Scientist: The target is a DUF3224 domain-containing protein, with this sequence: MTTHALSALVISNWQESAVESPKGGAALAQATADAVFTGALDGGGRSTLLLVYPPEGVASFAGTQTFAGTLNGRSGTFVLQLTGTFENNTASVTWSVMPDSATGDLRGLRGRGGYKSSADAPAAEAILDYELS

The starting design is a 64-residue minibinder: NRIDLDDYSPEFIERQKRQARELAEKLGLEYDEEVAEEFFQRYGFFALVFEPDLYRALYEKLKQ

All structures and outcomes here are computed predictions, and none has been tested experimentally.

Is the F12V design predicted to bind the target less well than the starting one?

Colleague: No, it is predicted to bind better, and it becomes the current lead. F12, in the binder's first helix, rests against target Y53. Valine keeps that contact and adds target P55, although binder A47 loses touch with target W14. The smaller side chain may fit more easily where the target's strand turns into a loop.

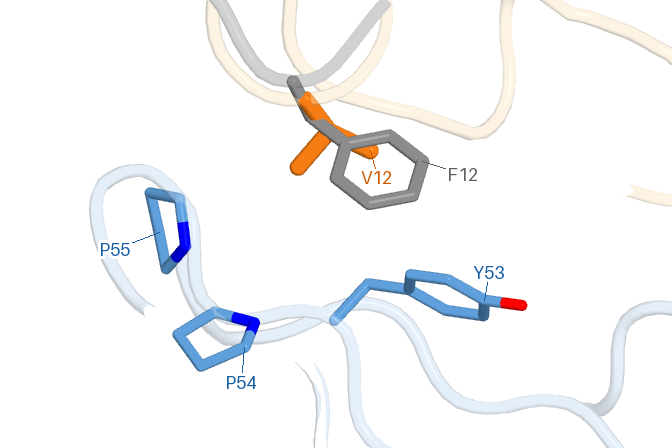
F12V beside target Y53, P54 and P55, with the old side chain gray, the new one orange and target residues blue. Only one of the repeated predictions is pictured each time, with dashes for its possible hydrogen bonds; the text counts only contacts that most of the models share.

Scientist: How does V12Y+F50Y look for binding?

Colleague: Poor; predicted binding deteriorates, so the lead stays. Binder V12 touches target Y53 and P55, while F50, in the third helix, meets target I11, W14 and A91. With both tyrosines, the binder has no reliable placement. Renewed bulk at position 12 could be responsible, but this design cannot separate the changes.

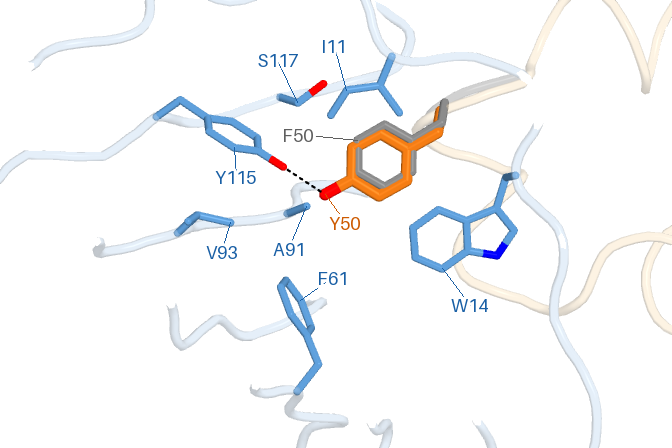
The F50Y change, with target residues including I11, W14, A91 and Y115.

Scientist: Would you classify F46G+F50Y as affinity-enhancing, affinity-reducing or neutral?

Colleague: Strongly affinity-enhancing in the predictions, and both changes join the lead. Binder F46, in the third helix, lies against target W14, L51, Y53, A59, F61 and F86. Glycine gives up that packing, and its backbone hydrogen-bonds to target E16 and Y53. Binder Y50 keeps the old ring's partners, adds target F86 and hydrogen-bonds to target Y115. Removing a large ring may let the helix settle closer, though neither change can take the credit alone.

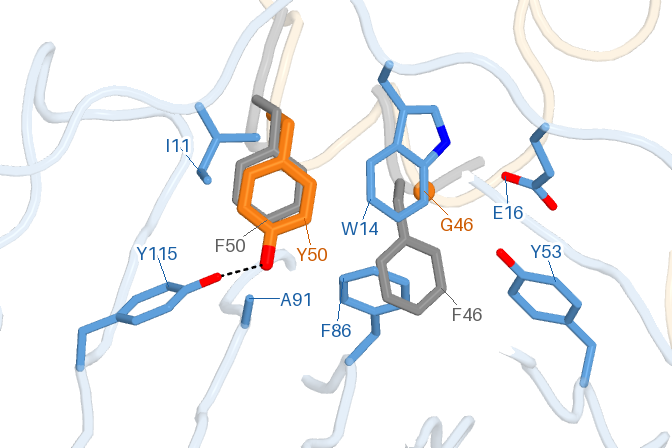
F46G+F50Y, with target residues including W14, E16, Y53, F86 and Y115.

Scientist: How's binding affected by E51N?

Colleague: Negatively, by prediction, so it is dropped. Binder E51, in the loop after the third helix, touches target S12 and W14 and hydrogen-bonds to the backbone of target N13 and W14. Asparagine bonds to the backbone of target I11 instead. The shorter, neutral side chain seems a poor substitute for glutamate's carboxylate.

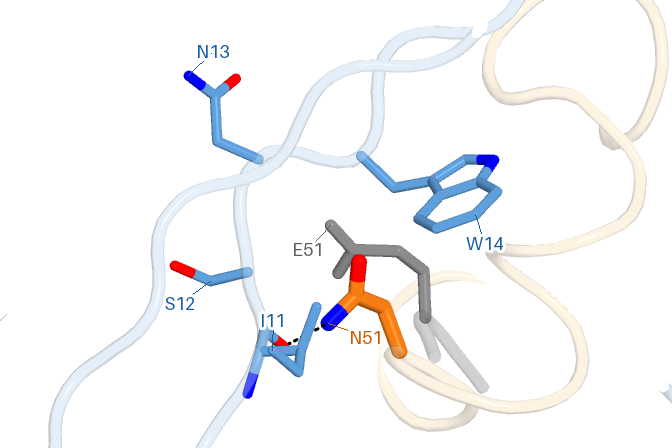
E51N beside target I11, S12, N13 and W14.

Scientist: Does E51L+P52I bind less well than the current lead?

Colleague: Yes, far less well in the model, and neither change is kept. The binder has no dependable position on the target. Leucine cannot make the side-chain hydrogen bonds of binder E51, and replacing P52, which meets target A119 from the fourth helix, removes a backbone constraint. Either could contribute.

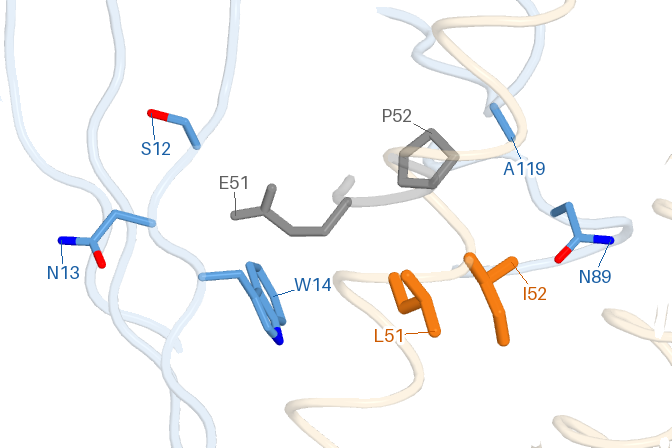
E51L+P52I laid onto the earlier design's pose, near target S12, N13, W14, N89 and A119.

Scientist: How does G46I look for binding?

Colleague: Poor; modelled binding weakens, so glycine stays. Isoleucine reaches target W14, L51, F61 and F86, much as the original phenylalanine does, but the backbone hydrogen bonds to target E16 and Y53 disappear. This suggests that close backbone approach is worth more here than hydrophobic packing.

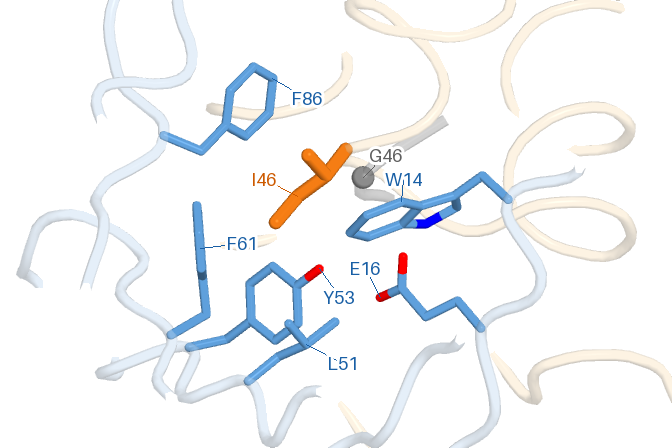
G46I among target W14, E16, L51, Y53, F61 and F86.

Scientist: Classify I3K: does it enhance affinity, reduce it or leave it alone?

Colleague: It is predicted to be neutral, and is not adopted. I3, in the binder's opening loop, only grazes target E16. Lysine lies against that residue and hydrogen-bonds to its backbone. The gain may be offset by the cost of ordering a flexible side chain.

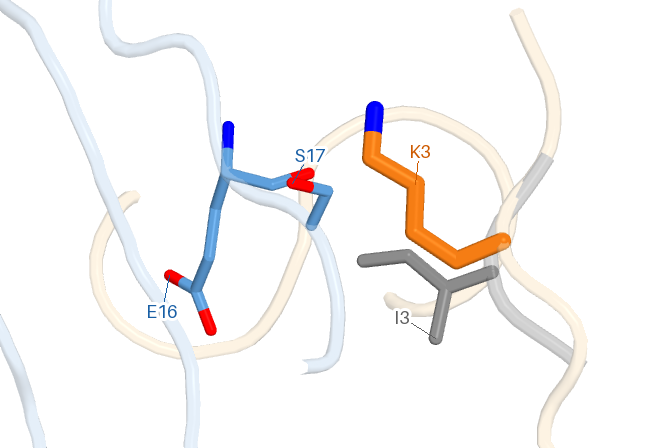
I3K beside target E16 and S17.

Scientist: How's binding affected by E51D?

Colleague: Negatively, the model says, so glutamate remains. Aspartate keeps the charge but is one carbon shorter, and it holds no stable target contact, losing the bonds to the backbone of target N13 and W14. Charge alone appears insufficient without the reach.

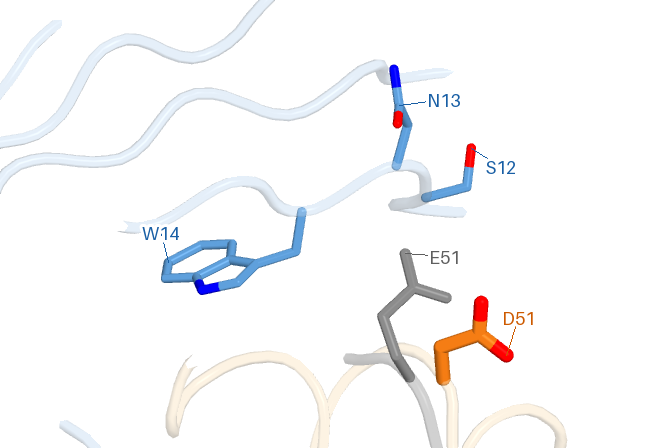
E51D beside target S12, N13 and W14.

Scientist: Does F45Y bind less well than the current lead?

Colleague: No, it is expected to bind about as well, and the lead is unchanged. Either ring, in the binder's third helix, leans on target Y53 while the backbone hydrogen-bonds to target E16. Neither interaction needs the added hydroxyl.

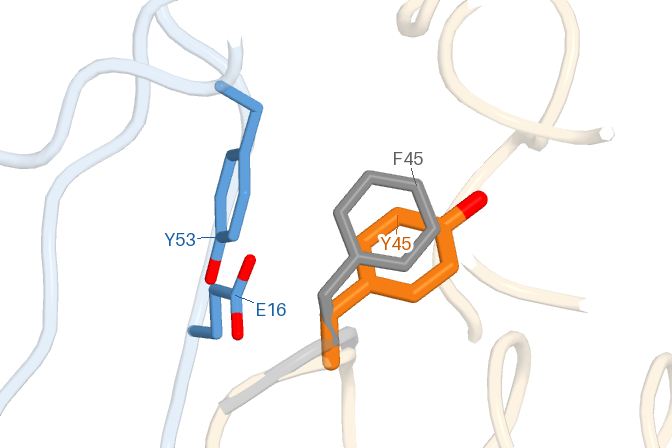
F45Y beside target E16 and Y53.

Scientist: How does D7A look for binding?

Colleague: Promising: predicted binding improves, and D7A joins the lead. Neither residue at this spot in the binder's opening loop contacts the target consistently. Elsewhere, binder R15 gains target P54 and binder K26 bonds to the backbone of target N88, while binder E51 loses target S12. The effect may be indirect, through loop shape or reduced negative charge; the contacts don't settle it.

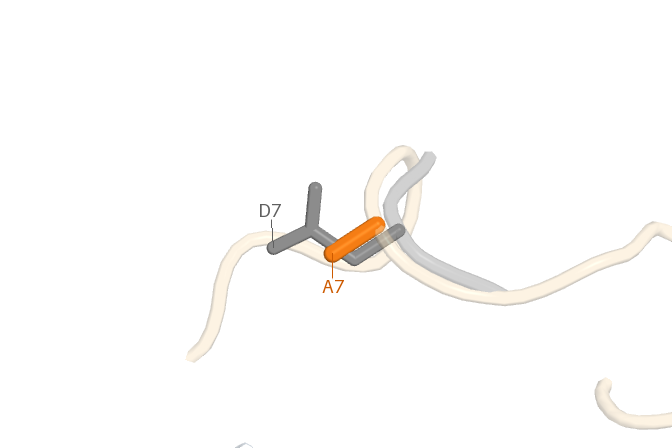
D7A, with no target residue close enough to be drawn.

Scientist: How would you classify K61R for affinity?

Colleague: Neutral in the predictions, so lysine stays. This swap in the binder's fourth helix preserves the positive charge, and neither side chain has a lasting contact with the target.

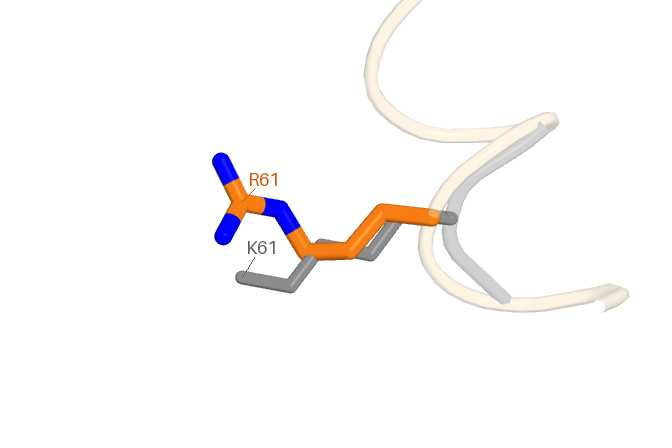
K61R, with no target residue near enough to appear.

Scientist: How's binding affected by F45M?

Colleague: It isn't, really, according to the model, and the lead keeps F45. Methionine preserves both the packing against target Y53 and the backbone hydrogen bond to target E16. A long, flexible hydrophobic side chain can apparently stand in for the ring.

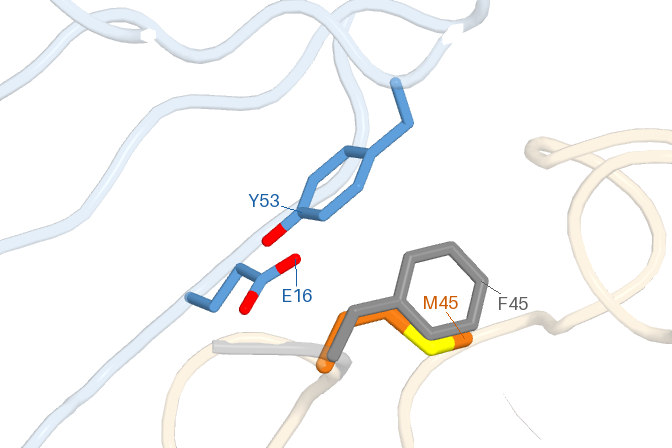
F45M beside target E16 and Y53.

Scientist: Does Y8R+E11G bind less well than the current lead?

Colleague: Yes, predicted binding is much weaker, and the pair is discarded. Y8, in the binder's opening loop, covers target A18 and A27, and E11, in its first helix, touches target P55. After the changes, no convincing bound arrangement emerges. Arginine may suit those nonpolar alanines poorly, and glycine may loosen the helix, but their shares are unclear.

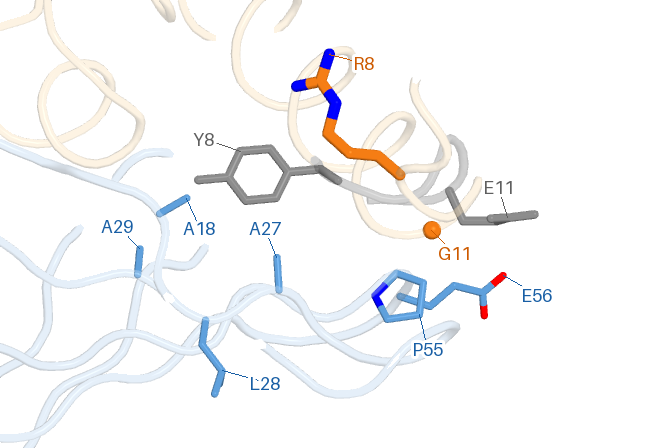
Y8R+E11G laid onto the earlier design's pose, near target residues including A18, A27 and P55.

Scientist: How does E11I+L23R look for binding?

Colleague: Very poor; computed binding deteriorates sharply, so the lead stands. Both changes are in the binder's first helix. Isoleucine still touches target P55, and arginine settles against target N89, where leucine only brushes N89 and A119. Binder R15 loses its packing with target P54, P55 and E56. That may matter, but it doesn't clearly explain so large a drop or show which change causes it.

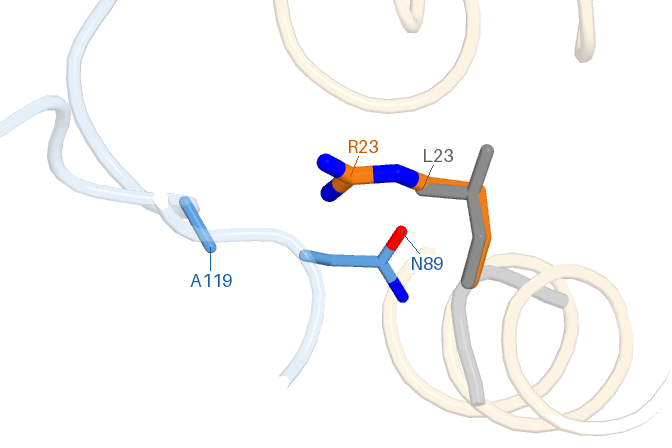
The L23R change beside target N89 and A119.

Scientist: Is L48F affinity-enhancing, affinity-reducing or neutral?

Colleague: Affinity-reducing, by prediction, and it is left out. L48, in the binder's third helix, skims target N89 and A119; phenylalanine skims only A119. Binder L23 and L27 gain target contacts, while binder R15, K26 and V49 lose some. The ring may shift its neighbors without adding useful packing of its own.

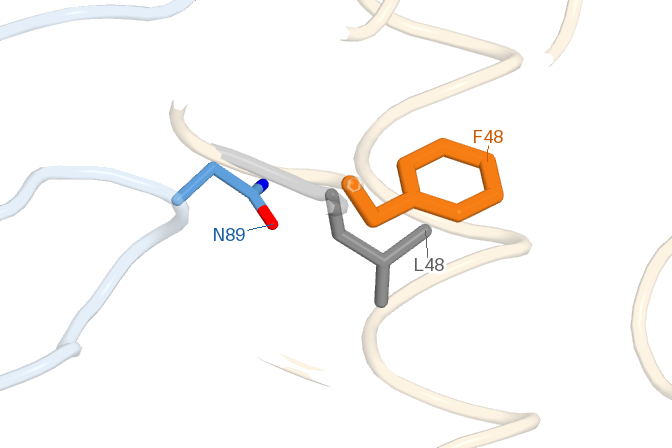
L48F beside target N89.

Scientist: How's binding affected by F45V?

Colleague: Negatively in the model, so F45 stays. Valine still touches target Y53 and keeps the backbone bond to target E16. Binder V12 and R15 lose contacts around target P55, but that also happens with methionine, so the contacts don't explain the difference. Perhaps short, branched valine covers target Y53 less well or suits this helix less.

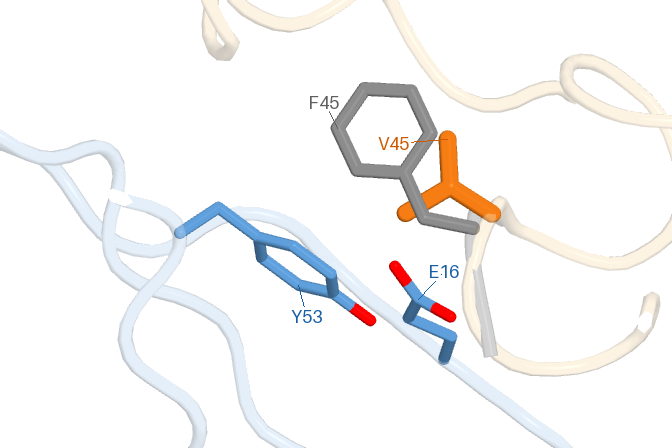
F45V beside target E16 and Y53.

Scientist: Does Y8A bind less well than the current lead?

Colleague: Yes, it is predicted to bind far less well, and tyrosine is retained. Without the ring over target A18 and A27, the binder cannot be placed with confidence. Those small target side chains probably leave room that needs a large partner. This also suggests that losing binder Y8 could suffice to explain the Y8R+E11G result.

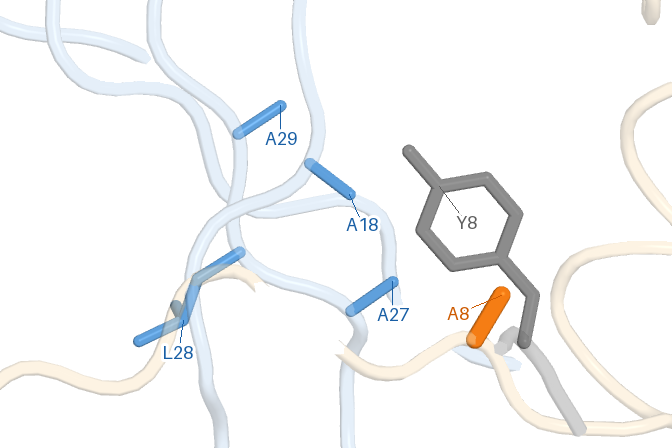
Y8A laid onto the earlier design's pose, near target A18, A27, L28 and A29.

Scientist: How does Y8F look for binding?

Colleague: Poor; expected binding declines, and the lead is unchanged. Phenylalanine still covers target A18 and A27 and adds target Y53, while binder V12 and R15 lose packing around target P55 and pick up other contacts. The hydroxyl seems to matter, perhaps for positioning the ring, though it has no evident target partner in the lead.

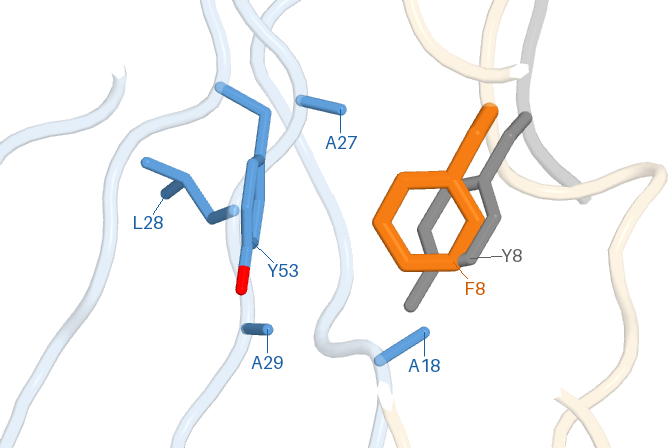
Y8F among target A18, A27, L28, A29 and Y53.

Scientist: How would you classify K26F for affinity?

Colleague: Neutral, as modelled, so it is not carried forward. K26, in the binder's first helix, hydrogen-bonds to the backbone of target N88. Phenylalanine exchanges that for packing against target A119 and D120, apparently an even trade.

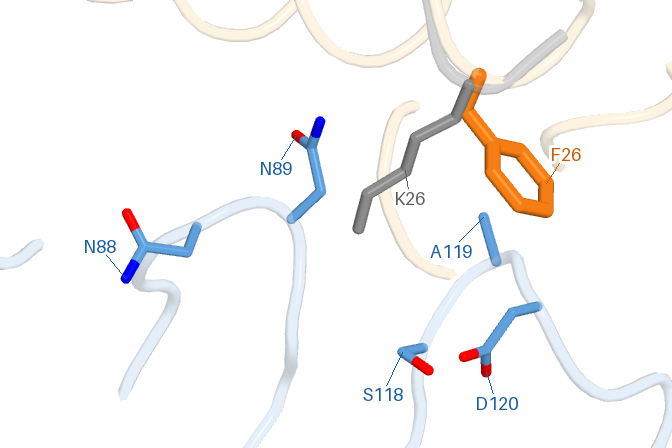
K26F near target N88, N89, S118, A119 and D120.

Scientist: Which design is best overall?

Colleague: The one carrying D7A+F12V+F46G+F50Y. It is predicted to bind far better than the start, with a confidently modelled interface. Its sequence is: NRIDLDAYSPEVIERQKRQARELAEKLGLEYDEEVAEEFFQRYGFGALVYEPDLYRALYEKLKQ

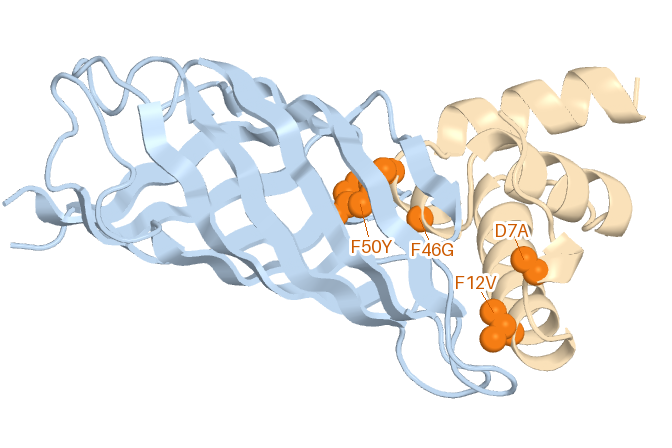
The whole final complex, with the target pale blue, the binder pale orange and the side chains that differ from the start as orange spheres.

Scientist: What does this target want from a binder?

Colleague: The predictions favor a third helix whose backbone at binder positions 45 and 46 hydrogen-bonds to target E16. That goes with glycine at 46 and a sizeable side chain at 45, whether phenylalanine, tyrosine or methionine, against target Y53. Binder Y50 sits among target I11, W14, F86 and A91 and bonds to target Y115, although its separate benefit is unproven. Binder position 51 favors glutamate, long enough to reach the backbone of target N13 and W14.

Toward the binder's other end, they favor tyrosine at 8 over target A18 and A27, compact valine at 12 by target P55, and alanine rather than aspartate at 7. Binder R15 lies along the target loop from P54 to G57, though no design changes it. Binder positions 3, 26 and 61 tolerate the changes tried.

On the binder, the predictions argue against bulk at 46, valine at 45, phenylalanine at 48, shorter side chains at 51, and removing either the ring or the hydroxyl at 8. They also disfavor the pairs V12Y+F50Y, E51L+P52I, Y8R+E11G and E11I+L23R.